Side-chain replacements in a nanobody directed at a Rhodococcus thioredoxin family protein

The surface this nanobody covers on its target, a thioredoxin family protein from Rhodococcus, comprises two helical stretches and the neighbouring strands and loops. None of the binders described here has been made or assayed, so all structures and effects on binding are computed predictions.

Target sequence: MTPDEFTQREFTQRIIQSPRPSIVVFGITEERTTRDTVQAAREFATGTTYRVHVIDIGHSAELAEEFLIMASPTIVVIHQGTPVAQATGSQSVEEIARLTAGAAQ

Starting nanobody: QVQLQESGGGLVQPGGSLRLSCAASGSTISIRWVGWYRQAPGKQREPVAISLTDGSTEYAEPVKGRFTISRDNAQNKVYLQMNSLKPEDTAVYYCWLLSLRRVSASWGQGTQVTVSS

Structure prediction before any mutation:
Amino acid sequence: MTPDEFTQREFTQRIIQSPRPSIVVFGITEERTTRDTVQAAREFATGTTYRVHVIDIGHSAELAEEFLIMASPTIVVIHQGTPVAQATGSQSVEEIARLTAGAAQ
Amino acid sequence: QVQLQESGGGLVQPGGSLRLSCAASGSTISIRWVGWYRQAPGKQREPVAISLTDGSTEYAEPVKGRFTISRDNAQNKVYLQMNSLKPEDTAVYYCWLLSLRRVSASWGQGTQVTVSS
């Protein structure tokens, strides 16, 4: 069983249909830059309504292609079915906070 | 620019049926995730039905078995067949289109559905 595989249906069920906003980190999960970004996202999300989702682009290649994910990591912020911000490359807690604050405006 | 225009809303008695239509322009729905959301007074907008590019569909739990989403790719239209309507289905229904490649979403202006005895 490969619990990290994200299909279109799972993305829809867990992220699009979620009443909470999501920070989605696409990346190669073995890479330090992806791991650091995931940790930063989870630190930011603590005490907020955000959910953090990690999608390994090697295990979820179909979804990565659908999103045209060309860089690891790539961060997408989704509010109520709408992608509202995107960034590529490693992100700090402060950069994630700015990304989400810009999306709210 | 993507434009979505809903139609087919109205007033219906409990147990009745309605069919909503959404005409899309500026985007080809066959390569997009498309669907319907609804917003009741005082509530957040919530997903109702979503049609994915792999041919699968997803429904919110309260509407499963009663609502059916479908596409007409040739006419670039999305439909929502709503059967066995209940007062709690009363809401403005919005057409929704997601472009995963562009990481963007488009919304229609909404069509009112009112289920009242």

Numbering runs sequentially along each chain rather than by an antibody scheme. Initially, the binder's CDR1 and CDR2 loops lie mainly against the target helix bearing Gln8, Arg9, Phe11, Thr12 and Gln13. CDR3 reaches target Glu66, Phe67 and Leu68, and the strand residues Val76, Thr82 and Pro83. Each variant is built on, and compared with, the best design so far, termed the incumbent.

Variant 1. Binding after L52F, S56D, T57I and V103P is predicted to be much weaker. In the incumbent, CDR2 residues Leu52 and Ser56 rest against target Arg9, which Thr57 only grazes, while Val103 in CDR3 meets target Val76 and Pro83. The variant has no reliable placement. Proline may distort CDR3, but any of the replacements could be responsible.

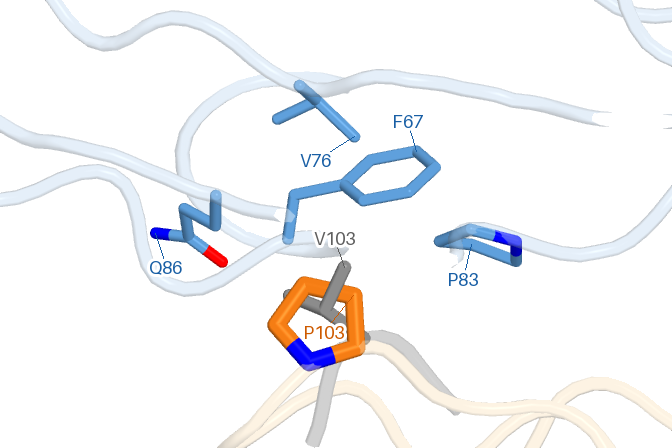
V103P beside target Phe67, Val76 and Pro83, with the old side chain gray, the new one orange and target residues blue. Throughout, dashed lines are the polar contacts of just the one model drawn; the description keeps to bonds found in a majority of the models.

Variant 2. For the W33R, E58T, L100I and S104A variant, predicted affinity declines sharply. Binder Trp33, in CDR1, hydrogen-bonds to target Gln8 and lies against Phe11 and Leu63, while binder Glu58, in CDR2, forms a salt bridge with Arg9. No dependable complex emerges, plausibly because both the aromatic ring and the negative charge are gone.

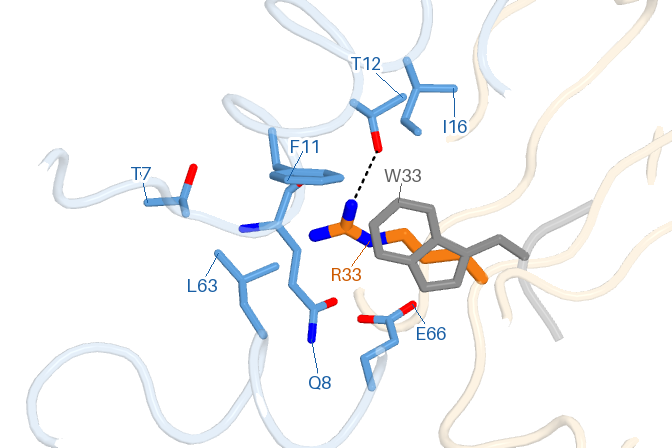
W33R near target Gln8, Phe11 and Leu63.

Variant 3. Once L100F and R101L are introduced, binding is expected to fall far below the incumbent's. In CDR3, Leu100 contacts target Glu66 and Phe67, and Arg101 lies along Leu68 while making a main-chain hydrogen bond to Glu66. The variant's position is uncertain, suggesting that added hydrophobicity alone does not satisfy this patch.

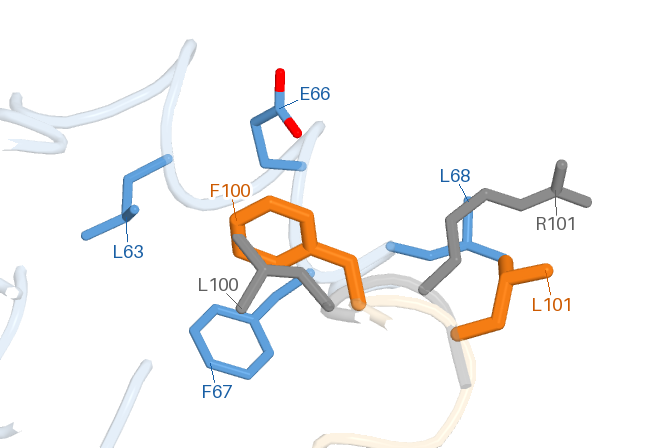
L100F and R101L, superimposed on the earlier design's pose, near target Glu66, Phe67 and Leu68.

Variant 4. I'd call R32N with V103L a winner for predicted binding. Binder position 32, in CDR1, makes no persistent contact in either form. Leu103 keeps target Val76 and exchanges Pro83 for Phe67, so its longer side chain probably fits this hydrophobic patch better, although R32N may contribute indirectly. Both replacements enter the incumbent.

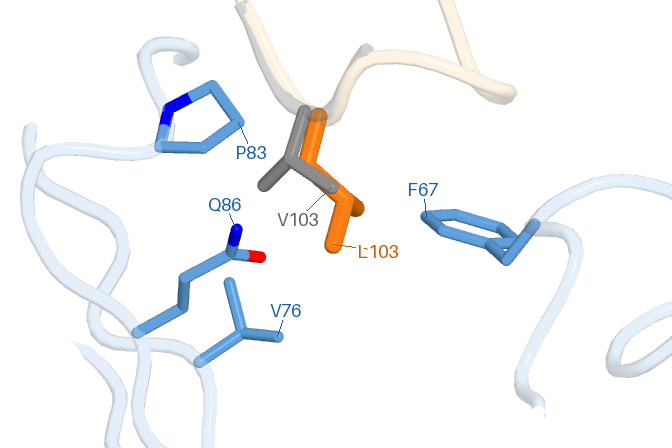
V103L among target Phe67, Val76 and Pro83.

Variant 5. When L100V and L103W are applied, contact with the target should strengthen, according to the prediction. Binder Val100 retains target Glu66 and Phe67. Trp103 keeps Phe67 and Val76 and also reaches target Phe11, Phe26, Ile69, Pro83 and Gln86. Filling this largely nonpolar hollow is a likely source of the gain, and the pair is carried forward.

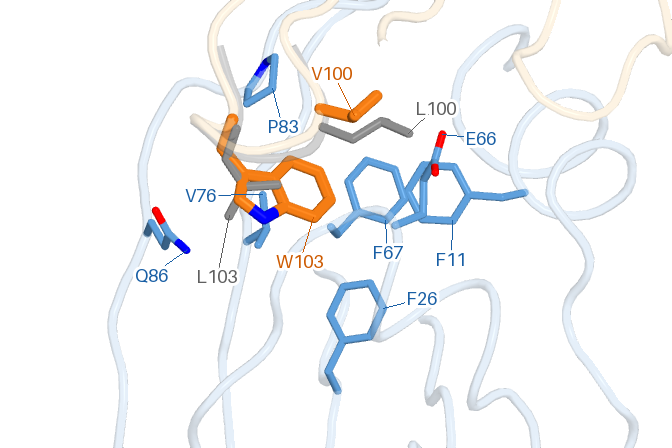
L103W and L100V with target Phe11, Phe26, Glu66, Phe67 and Val76.

Variant 6. In this binder, S56T with R101Y greatly reduces predicted binding. Binder residue 56 leaves target Arg9 and just brushes Thr88, while residue 101 moves from target Leu68 to Thr82. Binder Trp33, Leu52 and Thr53 also lose contacts, which suggests a disturbance well beyond the replaced side chains.

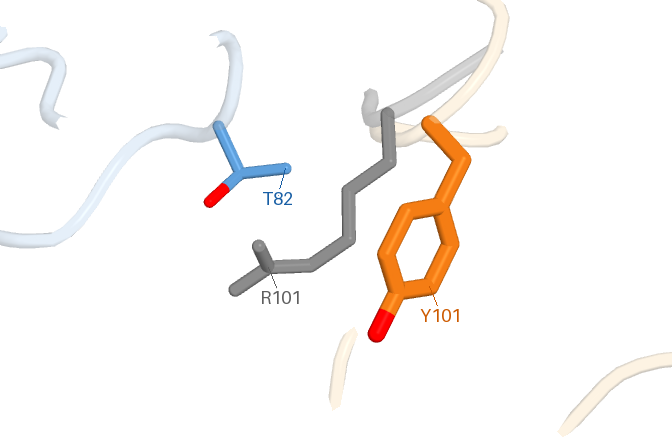
R101Y near target Thr82, with the old binder superimposed on the new pose.

Variant 7. Binding after S56I and E58Y is modelled as far weaker, with no trustworthy placement. Both binder positions previously met target Arg9, and Glu58 also hydrogen-bonded to Gln13. Tyrosine cannot form the salt bridge, and branched isoleucine may crowd a site that accommodates serine.

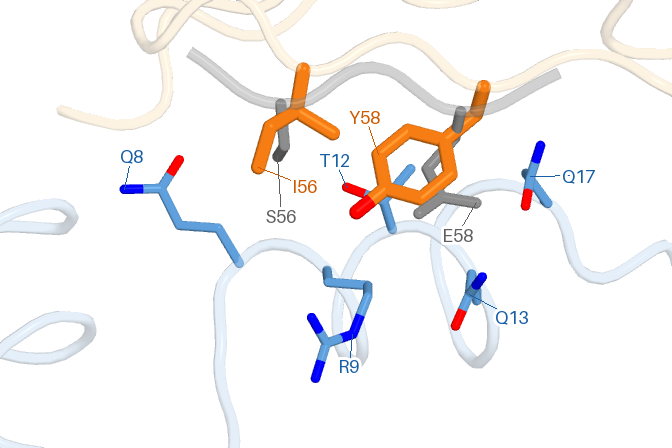
E58Y and S56I facing target Arg9, Thr12 and Gln13.

Variant 8. For the W33Y and V100K variant, computed affinity declines steeply. Binder Tyr33 keeps the hydrogen bond to target Gln8 and picks up Ile16, but loses tryptophan's contacts with Phe11, Leu63, Glu66 and Phe67. Binder Lys100 gains a salt bridge with Glu66, which apparently cannot make up for the smaller ring's reduced coverage.

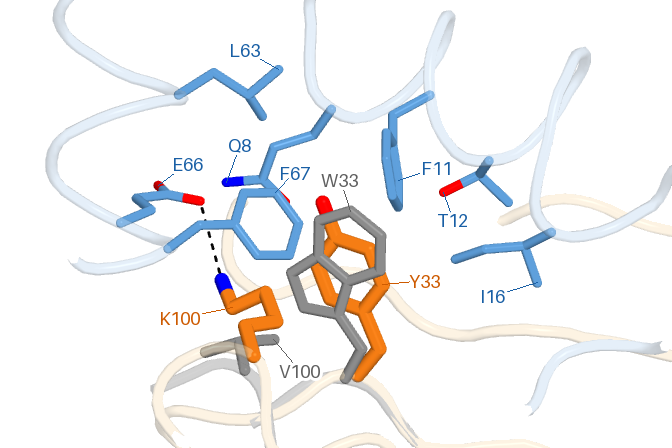
W33Y and V100K near target Gln8, Phe11, Ile16, Glu66 and Phe67.

Variant 9. Once Y59L and S104R are made, binding is expected to decrease greatly relative to the incumbent. Binder residue 59, in CDR2, loses a marginal contact with target Gln17, and residue 104, in CDR3, still only skims Pro83. Binder Asp54 loses its backbone hydrogen bond to target Gln8. These small changes do not explain so large a loss.

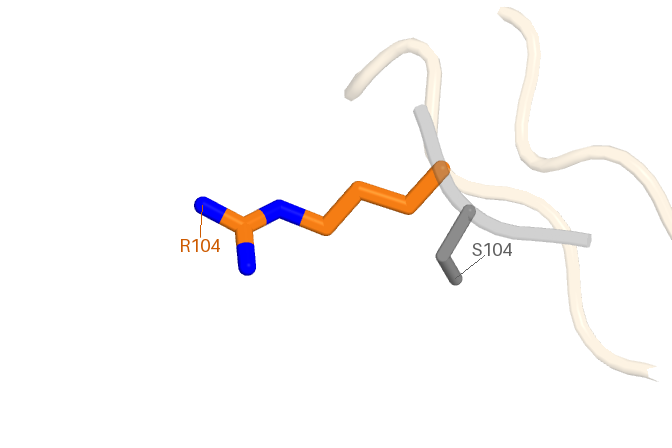
S104R, with no target residue close enough to be drawn.

Variant 10. I'd call V100F with R101W a heavy loser for predicted binding. Binder Trp101 stays against target Leu68, and Phe100 holds Phe67 but leaves Glu66. Binder Trp33 and Thr53 lose their hydrogen bonds to Glu66, and Trp33 also parts from Leu63. The adjacent rings may be too bulky to seat against this helix.

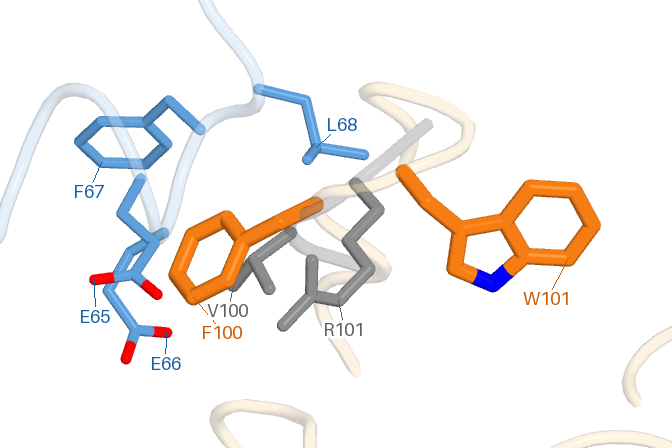
V100F and R101W beside target Glu66, Phe67 and Leu68.

Variant 11. When I50V, S56P, R101N and A105F are applied, the modelled association weakens markedly. In the incumbent these CDR2 and CDR3 residues touch target Thr12, Arg9, Leu68 and Thr82, respectively. With so many contacts altered and no credible complex obtained, the loss cannot be assigned to any one replacement.

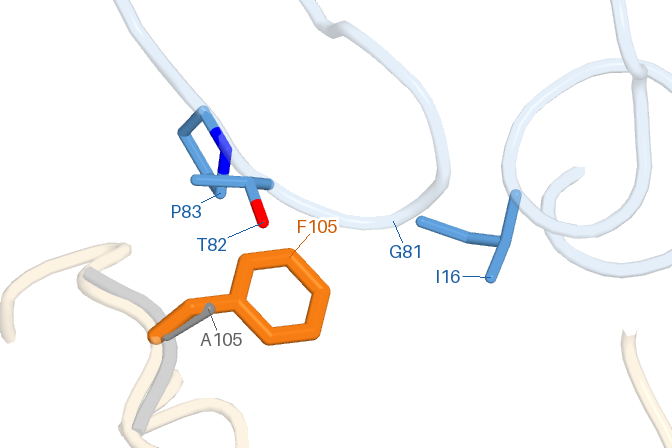
A105F, superimposed on the earlier design's pose, near target Gly81, Thr82 and Pro83.

Variant 12. In this binder, W33I with L98P severely reduces predicted binding and leaves the placement unresolved. Isoleucine lacks both the breadth of binder Trp33 and its ability to donate a side-chain hydrogen bond. Proline removes the leucine that rests on target Pro83 and may also strain CDR3.

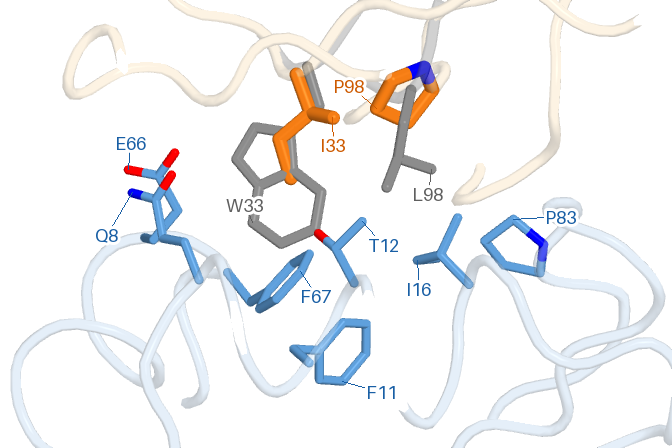
W33I and L98P, superimposed on the earlier design's pose, near target Gln8, Phe11 and Pro83.

Variant 13. Binding after L52I and D54Y is computed to be much weaker. Binder Leu52 and Asp54 both lay against target Gln8, but the variant docks differently, with Ile52 on target Gln86 and Tyr54 making no lasting contact. The close fit of CDR2 around Gln8 appears sensitive to side-chain shape.

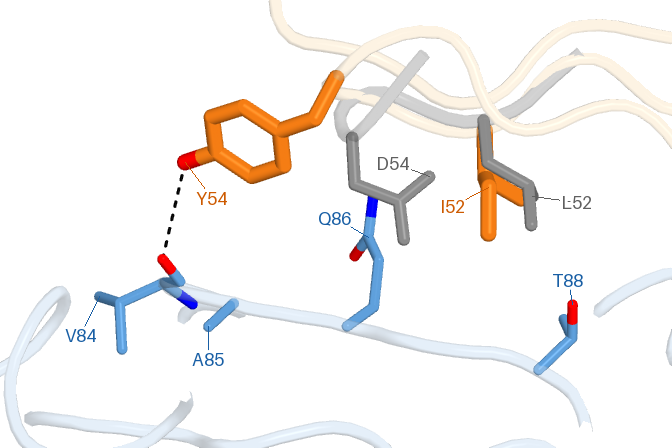
L52I and D54Y near target Val84, Gln86 and Thr88, with the old binder superimposed on the new pose.

Variant 14. For the S56T and Y59Q variant, predicted affinity declines. Binder residue 56 now scarcely reaches target Arg9, and residue 59 loses its faint contact with Gln17. Although binder Ile50 gains Gln17, Leu52 leaves Arg9, and Thr53 and Asp54 lose their backbone hydrogen bonds to Gln8. Either replacement may have loosened CDR2.

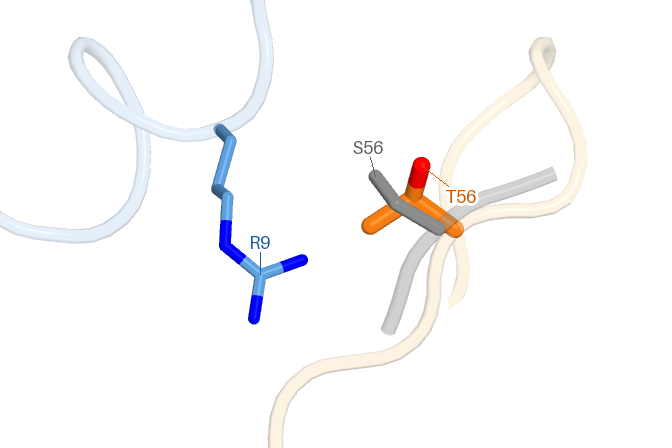
S56T next to target Arg9.

Variant 15. Once V34M and V100L are introduced, binding is expected to decrease relative to the incumbent. Binder position 34, in CDR1, has no regular target partner before or after, and Leu100 meets target Glu66 and Phe67 as valine did. Binder Trp33 loses Leu63 and its hydrogen bond to Glu66, despite gains by Gln44 and Ile50. Methionine may shift the neighbouring tryptophan, but the cause is not isolated.

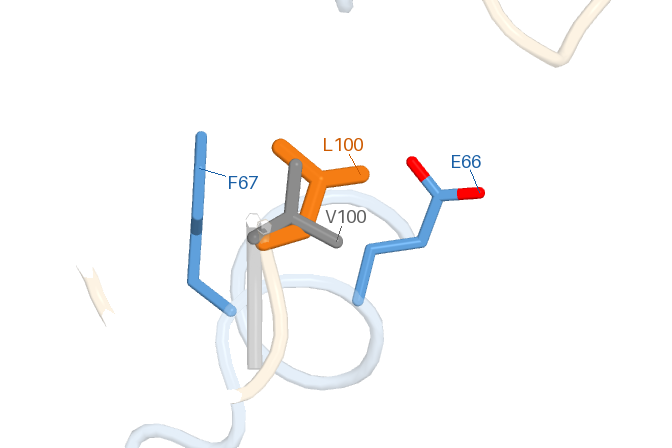
V100L against target Glu66 and Phe67.

Variant 16. I'd call V100F with W103F a loser for predicted binding. Binder Phe100 keeps the same partners, but Phe103 gives up target Phe11, Phe26, Phe67 and Ile69 and lies along the strand from Pro83 to Gln86. Binder Trp107 also loses its hydrogen bond to target Thr82. Withdrawal from Phe67 and its neighbours may contribute to the loss.

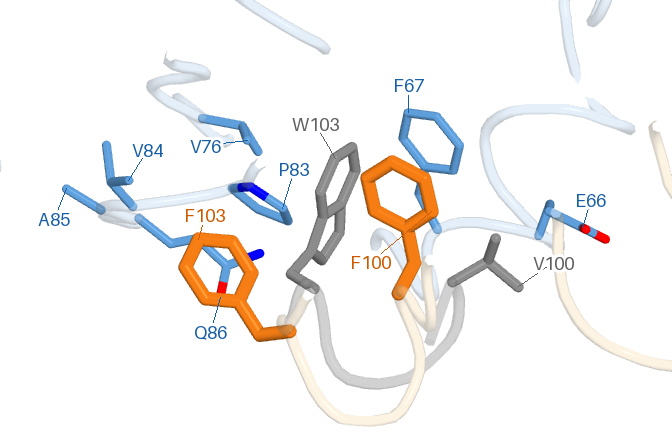
W103F and V100F near target Phe67, Val76, Pro83 and Gln86.

Variant 17. When I31R, S99H, V100L and W103L are applied, the predicted interaction strengthens. Binder positions 31 (CDR1) and 99 (CDR3) have no sustained target contact in either form. Leu100 keeps target Glu66 and Phe67, while Leu103 retains only Phe67 and Pro83. Framework Tyr37 gains target Gln80, but binder Trp33 and Thr53 lose their hydrogen bonds to Glu66. The contacts do not explain the improvement, which may arise from loop conformation or charge. All four replacements are carried forward.

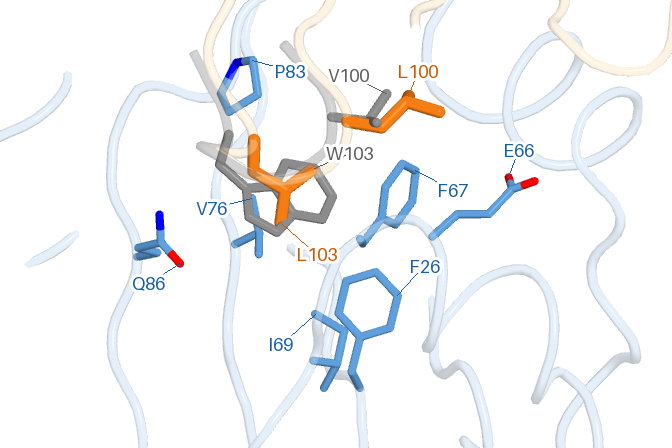
W103L and V100L with target Glu66, Phe67, Val76 and Pro83.

Variant 18. In this binder, I50R, L52P, Y59F and L100F together sharply reduce predicted binding, and the nanobody shifts on the target. Binder Arg50 abandons target Thr12 for the backbones of Ile16 and Gly81, Pro52 and Phe59 have no stable partners, and Phe100 reaches Gln8 and Phe11. Binder Trp33 slides from those two residues to Thr12 and Ile16, apparently a poor exchange.

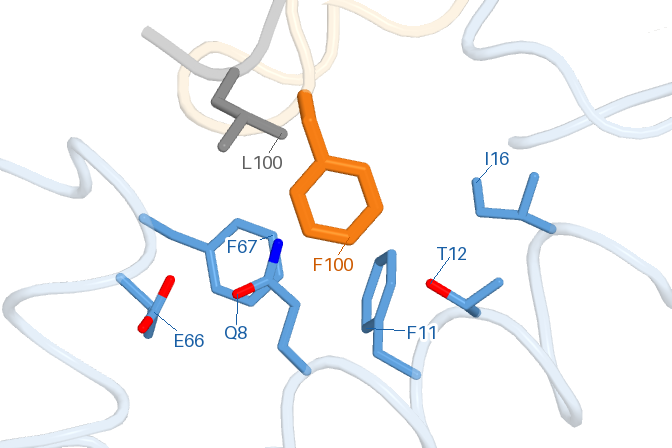
L100F near target Gln8, Phe11 and Phe67.

The best design overall is variant 17, which differs from the start by I31R, R32N, S99H and V103L. It is predicted to bind far better than the starting nanobody, through a confidently modelled interface.

Final nanobody: QVQLQESGGGLVQPGGSLRLSCAASGSTISRNWVGWYRQAPGKQREPVAISLTDGSTEYAEPVKGRFTISRDNAQNKVYLQMNSLKPEDTAVYYCWLLHLRRLSASWGQGTQVTVSS

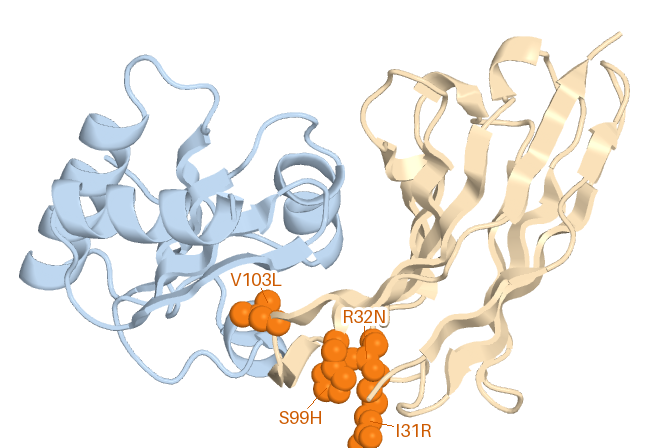
The final complex, with the target pale blue, the binder pale orange and the side chains that differ from the start shown as orange spheres.

Against this target, the predictions favor tryptophan at binder position 33, hydrogen-bonding to target Gln8 and covering Phe11, Leu63 and Phe67. Along the same helix as Gln8, they favor aliphatic Ile50 and Leu52, polar Thr53, a small Ser56, and an acidic Glu58 paired with target Arg9. In CDR3 they favor leucine or valine at 100, arginine at 101 beside target Leu68, and a hydrophobic residue at 103 that reaches target Phe67. Leucine and tryptophan both serve there, so a larger contact area is not required. Binder Trp96, Leu98, Ala105 and Trp107 hold the target segment from Gly81 to Pro83, supported by framework contacts at its edge.

The changes to avoid are replacements of binder Trp33, Leu52, Ser56, Glu58, Tyr59 or Arg101, phenylalanine at 100, and new prolines in the contacting loops. Each appears only in variants predicted to bind less well, though always alongside other replacements, so their individual effects remain inferences.